Scientist: The target is a DUF664 domain-containing protein from Flavobacteriaceae, and its site spans several helices and neighbouring loops. The binder is a 68-residue minibinder.

Target sequence: MKTLAKLLVILVMTVSVKAQNTIGPMDDYSTQVGTLVSMLNDMKNRVERTVKDLSVEELDYLMDDKANRIGSLIMHLAATEAFYQVYTFEGREFNKEEEEQWGTALSLGDKAREKYQGHDVQYYLDAYNEVRNKTMQLMKEKDDAWLAKLNASGNMNNHWGWYHVMEHQSSHLGQILLLKKRLPNK

Starting binder: MELVRVFRFRINEDETQTTYIYRTYNEDGEIEYLAVFVTYDEETGEFDYYERRFDEESYRTYMYLIFN

Predicted complex (target, then binder):
């Protein structure tokens, strides 16, 4: 009894101790698609950790009249990923309905500063996660040959487009971290 | 009003999407962009479009994200 209980405690402690930064293939995905999805998962976790405890007032903060609110930036990440879902999987820009849903968040500016106020963090994370969940499902239907495929204009392949989604989120995460350091009562 | 960019996409055998972007000016003399998004279905003959106006800031954000 006591020896078995000691083994159980040790096992629980060893399981809970390490965080690992790994990128690699994922089950249910082809090799390069899975590696890309793994990178998107890492990026999602970083975004969520950075913003999850922000209040409505912190999400709404404007450093100056040309700054983006943190809330606007989170919605912008969702909108740009949604745009690349259409652009890479369907080979087109937004239609009218999609533009009505995402266009303000996609382009930011004064309209986004006006529109995205007075919401808690879950409002933004729900949109972000809904878009990511669709990405995850769409990526299961594709393979590494699809990633290599050039778009109709020949200026990018699908792999570059989704690399851009990932690196774009990293760029805005840096902006969010800067804005957090400027929050009043930091 | 000056046409500055045209993008055309073949969506499938029967459908195209064309975006026309014009540079113009608002009432205050500031630069503004008008995008006209046109979808055409060659099989049905159906045609739909919509317009969006951008100030210079929003246009730069849009162009960076899409065309880098």
């Amino acid at each position: 009894m006591k020896t078995l209980a000691k083994l159980l405690v040790i096992l629980v402690m060893t399981v809970s101790v390490k965080a690992q930064n790994t990128i690699g293939p994922m089950d249910d995905y082809s090799t390069q698609v899975g590696t890309l999805v793994s990178m998107l998962n890492d990026m999602k976790n970083r975004v969520e950790r950075t913003v999850k405890d922000l209040s409505v007032e912190e999400l709404d903060y404007l450093m100056d009249d040309k700054a983006n609110r943190i809330g606007s930036l989170i919605m912008h990440l969702a909108a740009t990923e949604a745009f690349y879902q259409v652009y890479t999987f369907e080979g087109r820009e937004f239609n009218k309905e999609e533009e009505e849903q995402w266009g303000t968040a996609l382009s930011l500016g004064d309209k986004a500063r006006e529109k995205y106020q007075g919401h808690d963090v879950q409002y933004y994370l729900d949109a972000y996660n809904e878009v990511r969940n669709k990405t995850m499902q769409l990526m299961k239907e594709k393979d590494d040959a699809w990633l290599a495929k050039l778009n109709a204009s020949g200026n990018m392949n699908n792999h570059w487009g989704w690399y851009h989604v990932m690196e774009h989120q990293s760029s805005h995460l840096g902006q969010i971290l800067l804005l957090k350091k400027r929050l009043p009562n930091k | 009003m000056e046409l500055v960019r045209v993008f055309r996409f073949r969506i499938n055998e029967d459908e195209t999407q064309t975006t026309y972007i014009y540079r113009t000016y608002n009432e205050d003399g500031e630069i503004e962009y008008l995008a006209v998004f046109v979808t055409y279905d060659e099989e049905t003959g159906e045609f739909d479009y919509y317009e969006r106006r951008f100030d210079e800031e929003s246009y730069r954000t849009y162009m960076y994200l899409i065309f880098n």

How do they meet?

Colleague: The binder's strands lie against the target's E93 loop and its helical residues K96, E99 and S107. The binder's helix also meets S107 and reaches the target's F83, Y84 and H164. All structures and outcomes here come from computed assessments of the interface, not from binding measurements. Each mutant is made from, and compared with, the best design so far, called the template.

Scientist: What does S58D do in the binder's helix?

Colleague: It is predicted to be deleterious. S58 rests against the target's S107, and the mutant has no reliable bound model. Aspartate may be too large here, or add unwelcome charge near the target's D110.

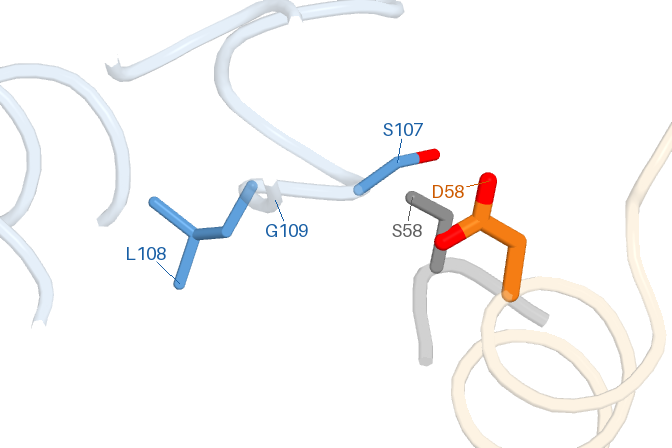
S58D near target S107, L108 and G109, with the old side chain gray, the new one orange and target residues blue. In every panel, a dashed line is a polar contact in that particular model; some don't hold up in repeat predictions, and the text doesn't count them.

Scientist: And F67W, near the end of that helix?

Colleague: This ranks higher and becomes the template. F67 has no consistent partner, whereas tryptophan lies against the target's Y87. Its larger ring plausibly bridges a gap, although the binder's N68 loses contact with target W160.

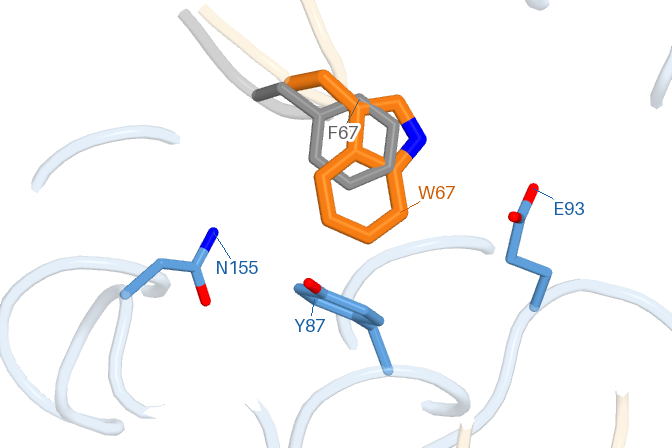
F67W with target Y87, E93 and N155.

Scientist: What about S58G with T61N, both in the helix?

Colleague: The pair ranks far lower. Both original residues touch the target's S107, and the mutant cannot be placed with confidence. Glycine may loosen the helix, but neither change is isolated.

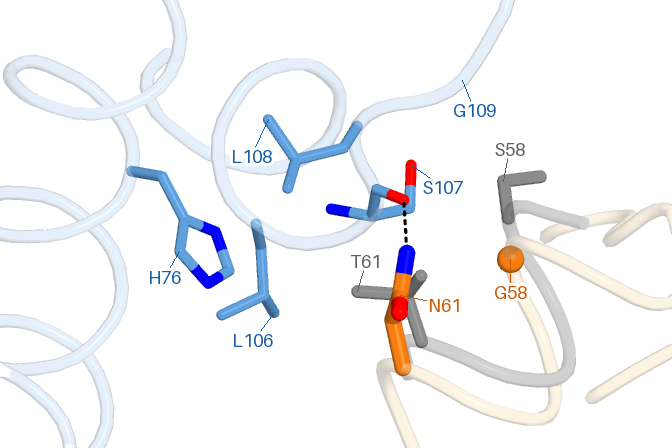
S58G and T61N with target H76, L106, S107, L108 and G109.

Scientist: Suppose S58G comes with F9L, in the first strand?

Colleague: That is predicted to be strongly deleterious. In the template, F9 meets the target's Y87 and E93, and S58 its S107; the mutant's placement is uncertain. Suspicion falls on S58G, which this mutant shares with the previous one.

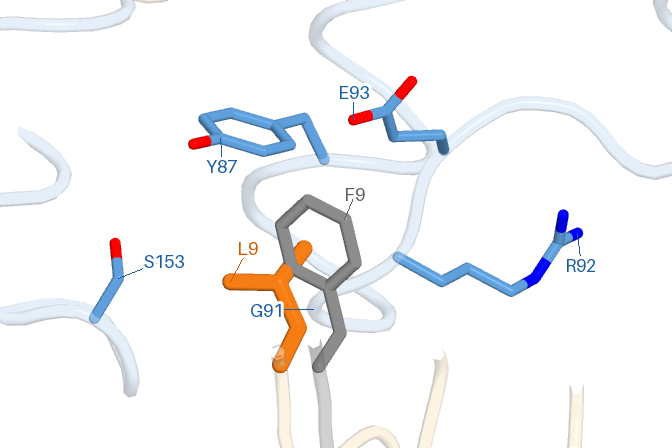
F9L with target Y87, G91, R92 and E93.

Scientist: How do F7N in the first strand and Y50F in the fourth fare?

Colleague: They are predicted to be beneficial, and both carry forward. Position 7 only grazes the target's E93 either way. Removing the tyrosine hydroxyl costs hydrogen bonds to the target backbone at F94 and N95, but the ring still covers its N95, K96 and E99. The binder's F9 also gains target G91. Those hydrogen bonds seem dispensable, though either change could explain the gain.

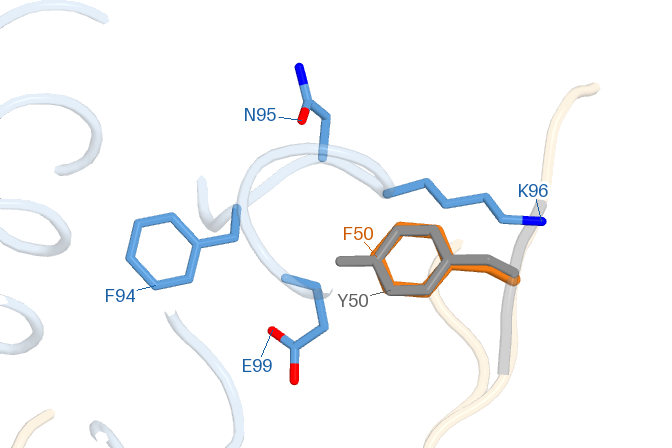
Y50F with target F94, N95, K96 and E99.

Scientist: What happens with F50I alone?

Colleague: It ranks far lower. F50 spans the target's N95, K96 and E99, while isoleucine yields no trustworthy arrangement. A short, branched side chain probably cannot replace a flat ring across that surface.

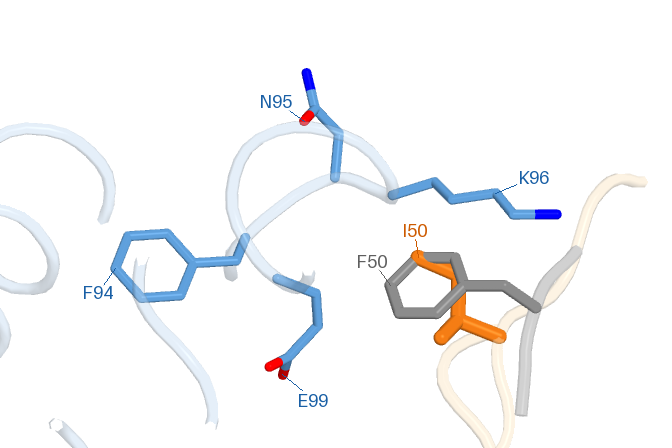
F50I with target F94, N95, K96 and E99.

Scientist: And T19I, in the second strand, together with T61N?

Colleague: This mutant ranks higher and is the new template. Position 19 trades a hydrogen bond to the target's E93 for packing against it. N61 keeps threonine's contact with target S107, and its longer side chain adds a hydrogen bond to that residue's backbone. Other helix contacts shift too, so credit cannot be assigned. Still, T61N is acceptable here, which again casts suspicion on S58G.

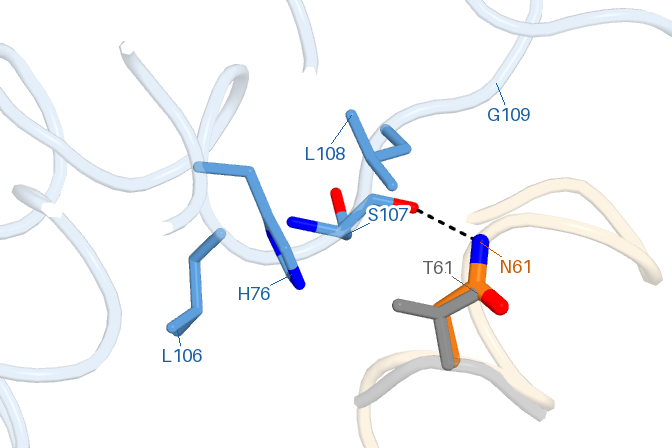
T61N with target H76, L106, S107, L108 and G109.

Scientist: What comes of N7Q with F50W?

Colleague: The prediction is deleterious. Position 7 swaps a glancing contact with the target's E93 for one with its S153. W50 retains target N95 and K96 but loses E99, so the bigger ring may fit less well, although N7Q could contribute.

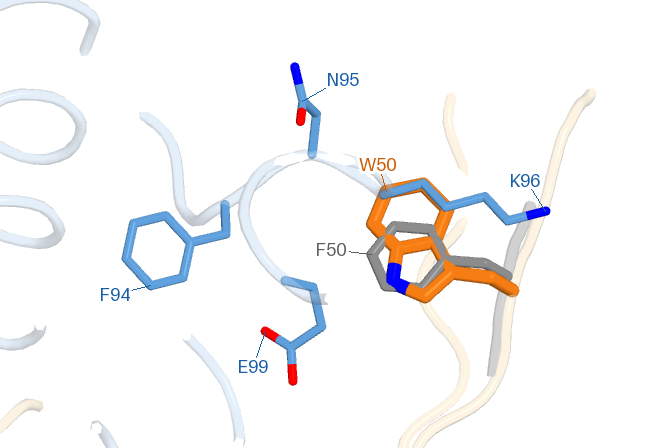
F50W with target F94, N95, K96 and E99.

Scientist: How about I19A, plus R52T in the fourth strand?

Colleague: Together they rank far lower. Alanine no longer reaches the target's E93. R52 forms a salt bridge with target E99 and hydrogen bonds to its S107 and G103 backbone; threonine keeps only E99, through packing and a hydrogen bond. Losing reach at both positions, and charge at one, is a likely explanation.

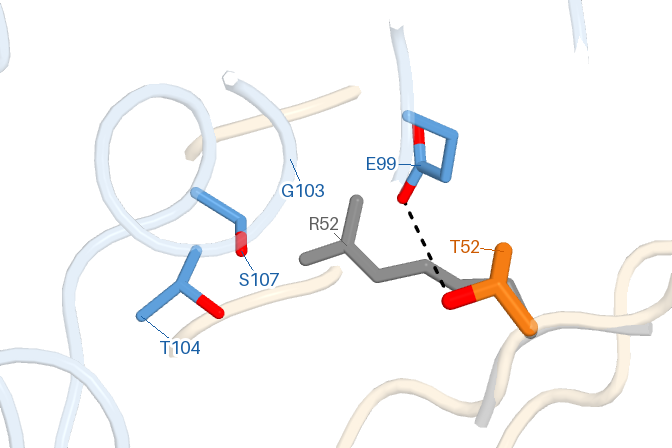
R52T with target E99, G103, T104 and S107.

Scientist: What if F50W accompanies L65F in the helix?

Colleague: That mutant ranks lower. W50 again misses the target's E99. Position 65 leaves target T80, Y84 and L106 for H76, H168 and H172, and its backbone hydrogen bond moves from target Y84 to H164. With F50W present, the effect of that move is unclear.

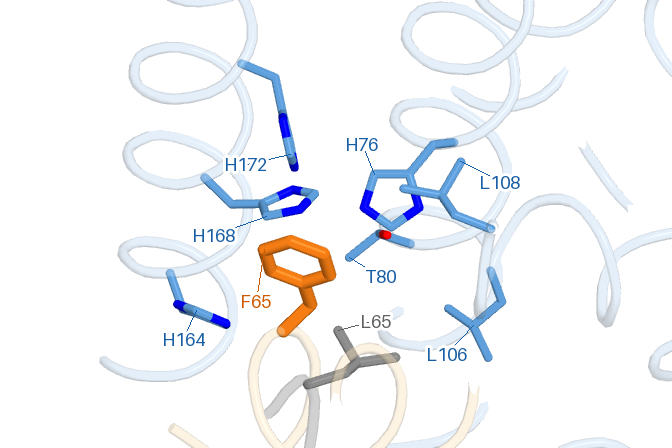
L65F with target H76, T80, L106, H164, H168 and H172.

Scientist: Does I19V matter?

Colleague: It is predicted to be neutral, and the template keeps isoleucine. Both residues sit against the target's E93, so the extra carbon appears unnecessary.

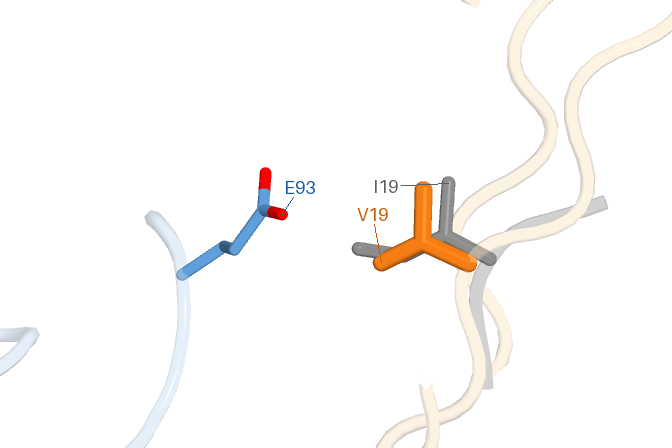
I19V with target E93.

Scientist: And L65S by itself?

Colleague: It is predicted to be beneficial and joins the template. Leucine's packing against the target's T80, Y84 and L106 gives way to a hydrogen bond with its H76, while the backbone bond switches from target Y84 to H164. A small hydroxyl side chain seems to suit these polar histidines. Elsewhere, binder N7 gains a hydrogen bond to target E93, and binder F37 and Y62 meet target E99 and L106 respectively, so some benefit may come from the interface resettling.

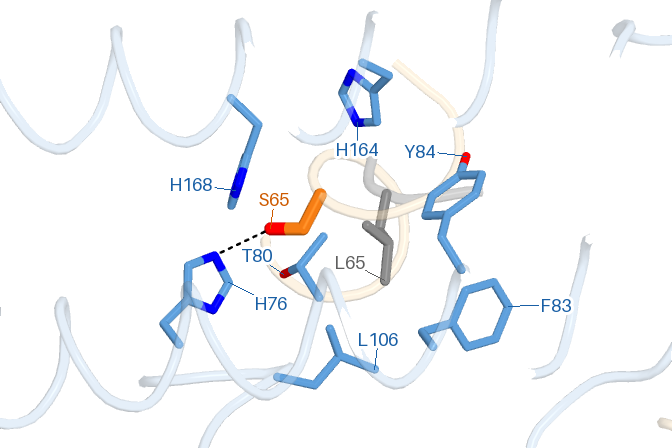
L65S with target H76, T80, Y84, L106 and H164.

Scientist: What about F54S in the fourth strand with I66F in the helix?

Colleague: The combination is predicted to be strongly deleterious. Serine gives up F54's contact with the target's S107, and the binder's R52 and Y62 lose their links to it as well. F66 touches target F83 and Y84, but lacks isoleucine's contact with L106 and backbone hydrogen bond to Y84. Either set of losses could matter.

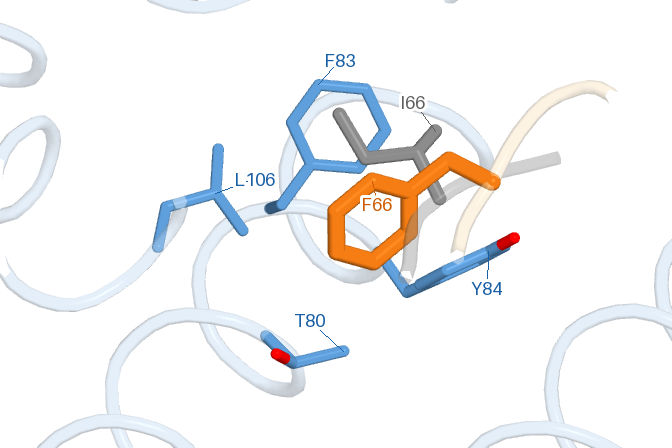
I66F with target T80, F83, Y84 and L106.

Scientist: How does F50M do alongside Y62R in the helix?

Colleague: It ranks lower. R62 keeps tyrosine's contacts with the target's L106 and S107, adding a salt bridge to its E99 and hydrogen bonds to its S107 and G103 backbone. However, the binder's R52 loses its own bond to G103, and M50 loses target N95. The arginines may compete, or the missing ring at 50 may outweigh the new bonds.

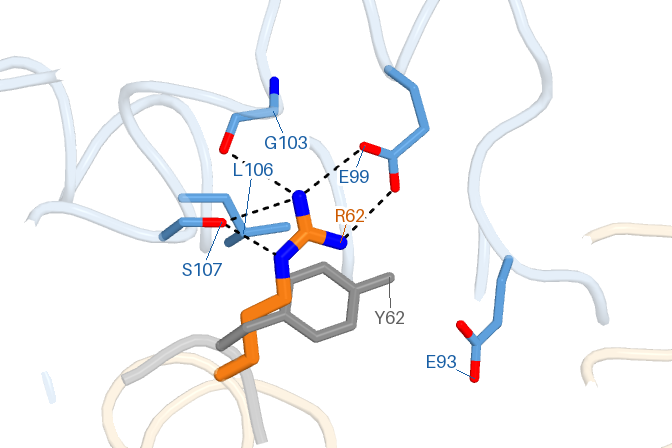
Y62R with target E99, G103, L106 and S107.

Scientist: And F9L with F37T, in the third strand?

Colleague: This pair ranks higher, and both changes are kept. L9 holds the target's Y87 and R92 but drops its G91 and E93. Position 37 leaves target E99 and merely brushes F94. These contacts do not explain the gain, but the result suggests that S58G was the main burden when paired with F9L.

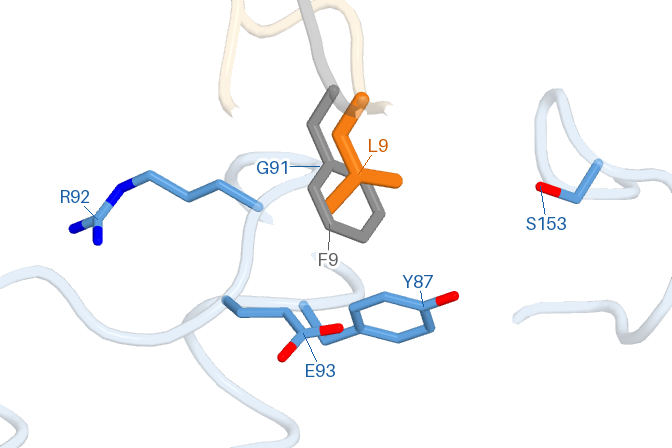
F9L with target Y87, G91, R92 and E93.

Scientist: What does E57Y do, early in the helix?

Colleague: It is predicted to be deleterious. E57 sits near the target's like-charged D110 but forms a salt bridge with its R113. Tyrosine instead touches target G109, and the binder's S58 slips off target S107. The salt bridge seems worth more than relief from repulsion.

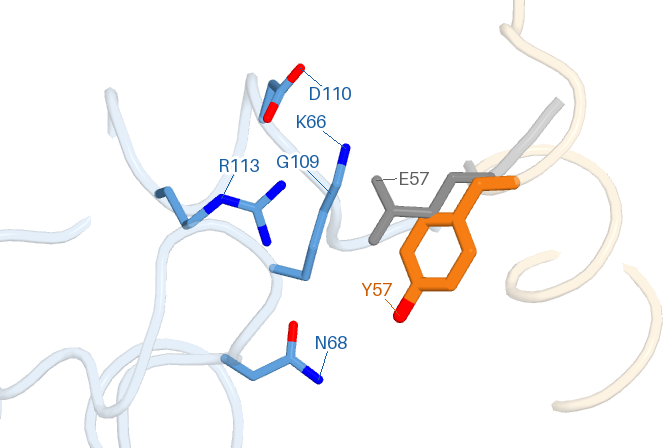
E57Y with target G109, D110 and R113.

Scientist: What about I19F with F50V?

Colleague: They rank far lower. F19 still meets the target's E93, and V50 its N95, K96 and E99, so their partners alone do not explain it. Elsewhere, binder R5 and N7 lose their polar links to target E93, and L9 loses target Y87. A bulky ring at 19 may disturb its neighbours, while valine at 50 may share isoleucine's apparent shape problem.

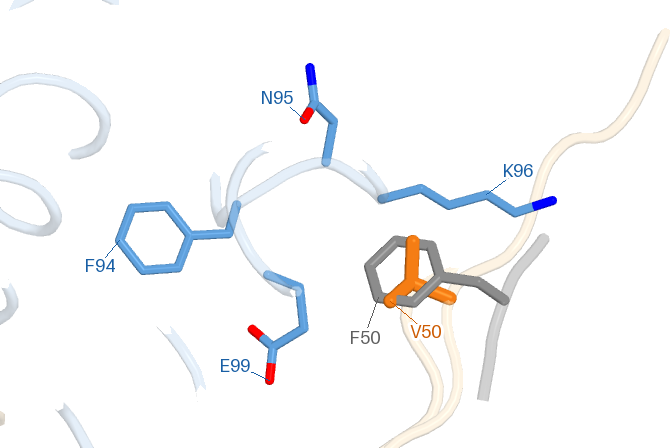
F50V with target F94, N95, K96 and E99.

Scientist: And I66V?

Colleague: The prediction is neutral, so I66 stays. Valine preserves packing against the target's F83 and L106 and the backbone hydrogen bond to its Y84. The binder's W67 gains target E93 without evident benefit.

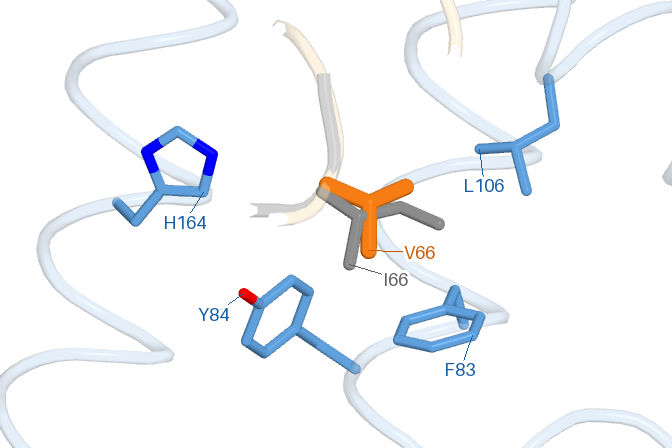
I66V with target F83, Y84, L106 and H164.

Scientist: Which design is best overall?

Colleague: The template carrying F7N, F9L, T19I, F37T, Y50F, T61N, L65S and F67W. It ranks far higher than the start, and its interface is confidently predicted.

Final binder: MELVRVNRLRINEDETQTIYIYRTYNEDGEIEYLAVTVTYDEETGEFDYFERRFDEESYRNYMYSIWN

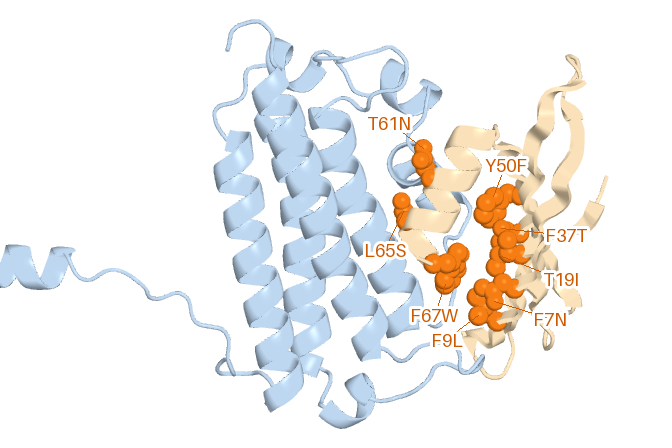
The final complex, with the target pale blue, the binder pale orange and side chains differing from the start as orange spheres.

Scientist: So what does this target want from a binder?

Colleague: On the binder's strands, the predictions favor phenylalanine at 50 across the target's N95, K96 and E99, and arginine at 52 linking its E99, G103 and S107. Target E93 is met by binder R5, N7 and Q17, with isoleucine or valine at 19. Target S107 is surrounded by binder F54, S58, N61 and Y62, while glutamate at 57 pairs with target R113. Toward the helix's end, they favor serine at 65 for target H76, isoleucine or valine at 66 for target F83 and L106, and tryptophan at 67 for target Y87.

They argue against isoleucine at 50, aspartate at 58 and tyrosine at 57. Less certainly, because the changes come in pairs, they disfavor glycine at 58, short replacements at 52 or 54, alanine or phenylalanine at 19, and tryptophan, methionine or valine at 50.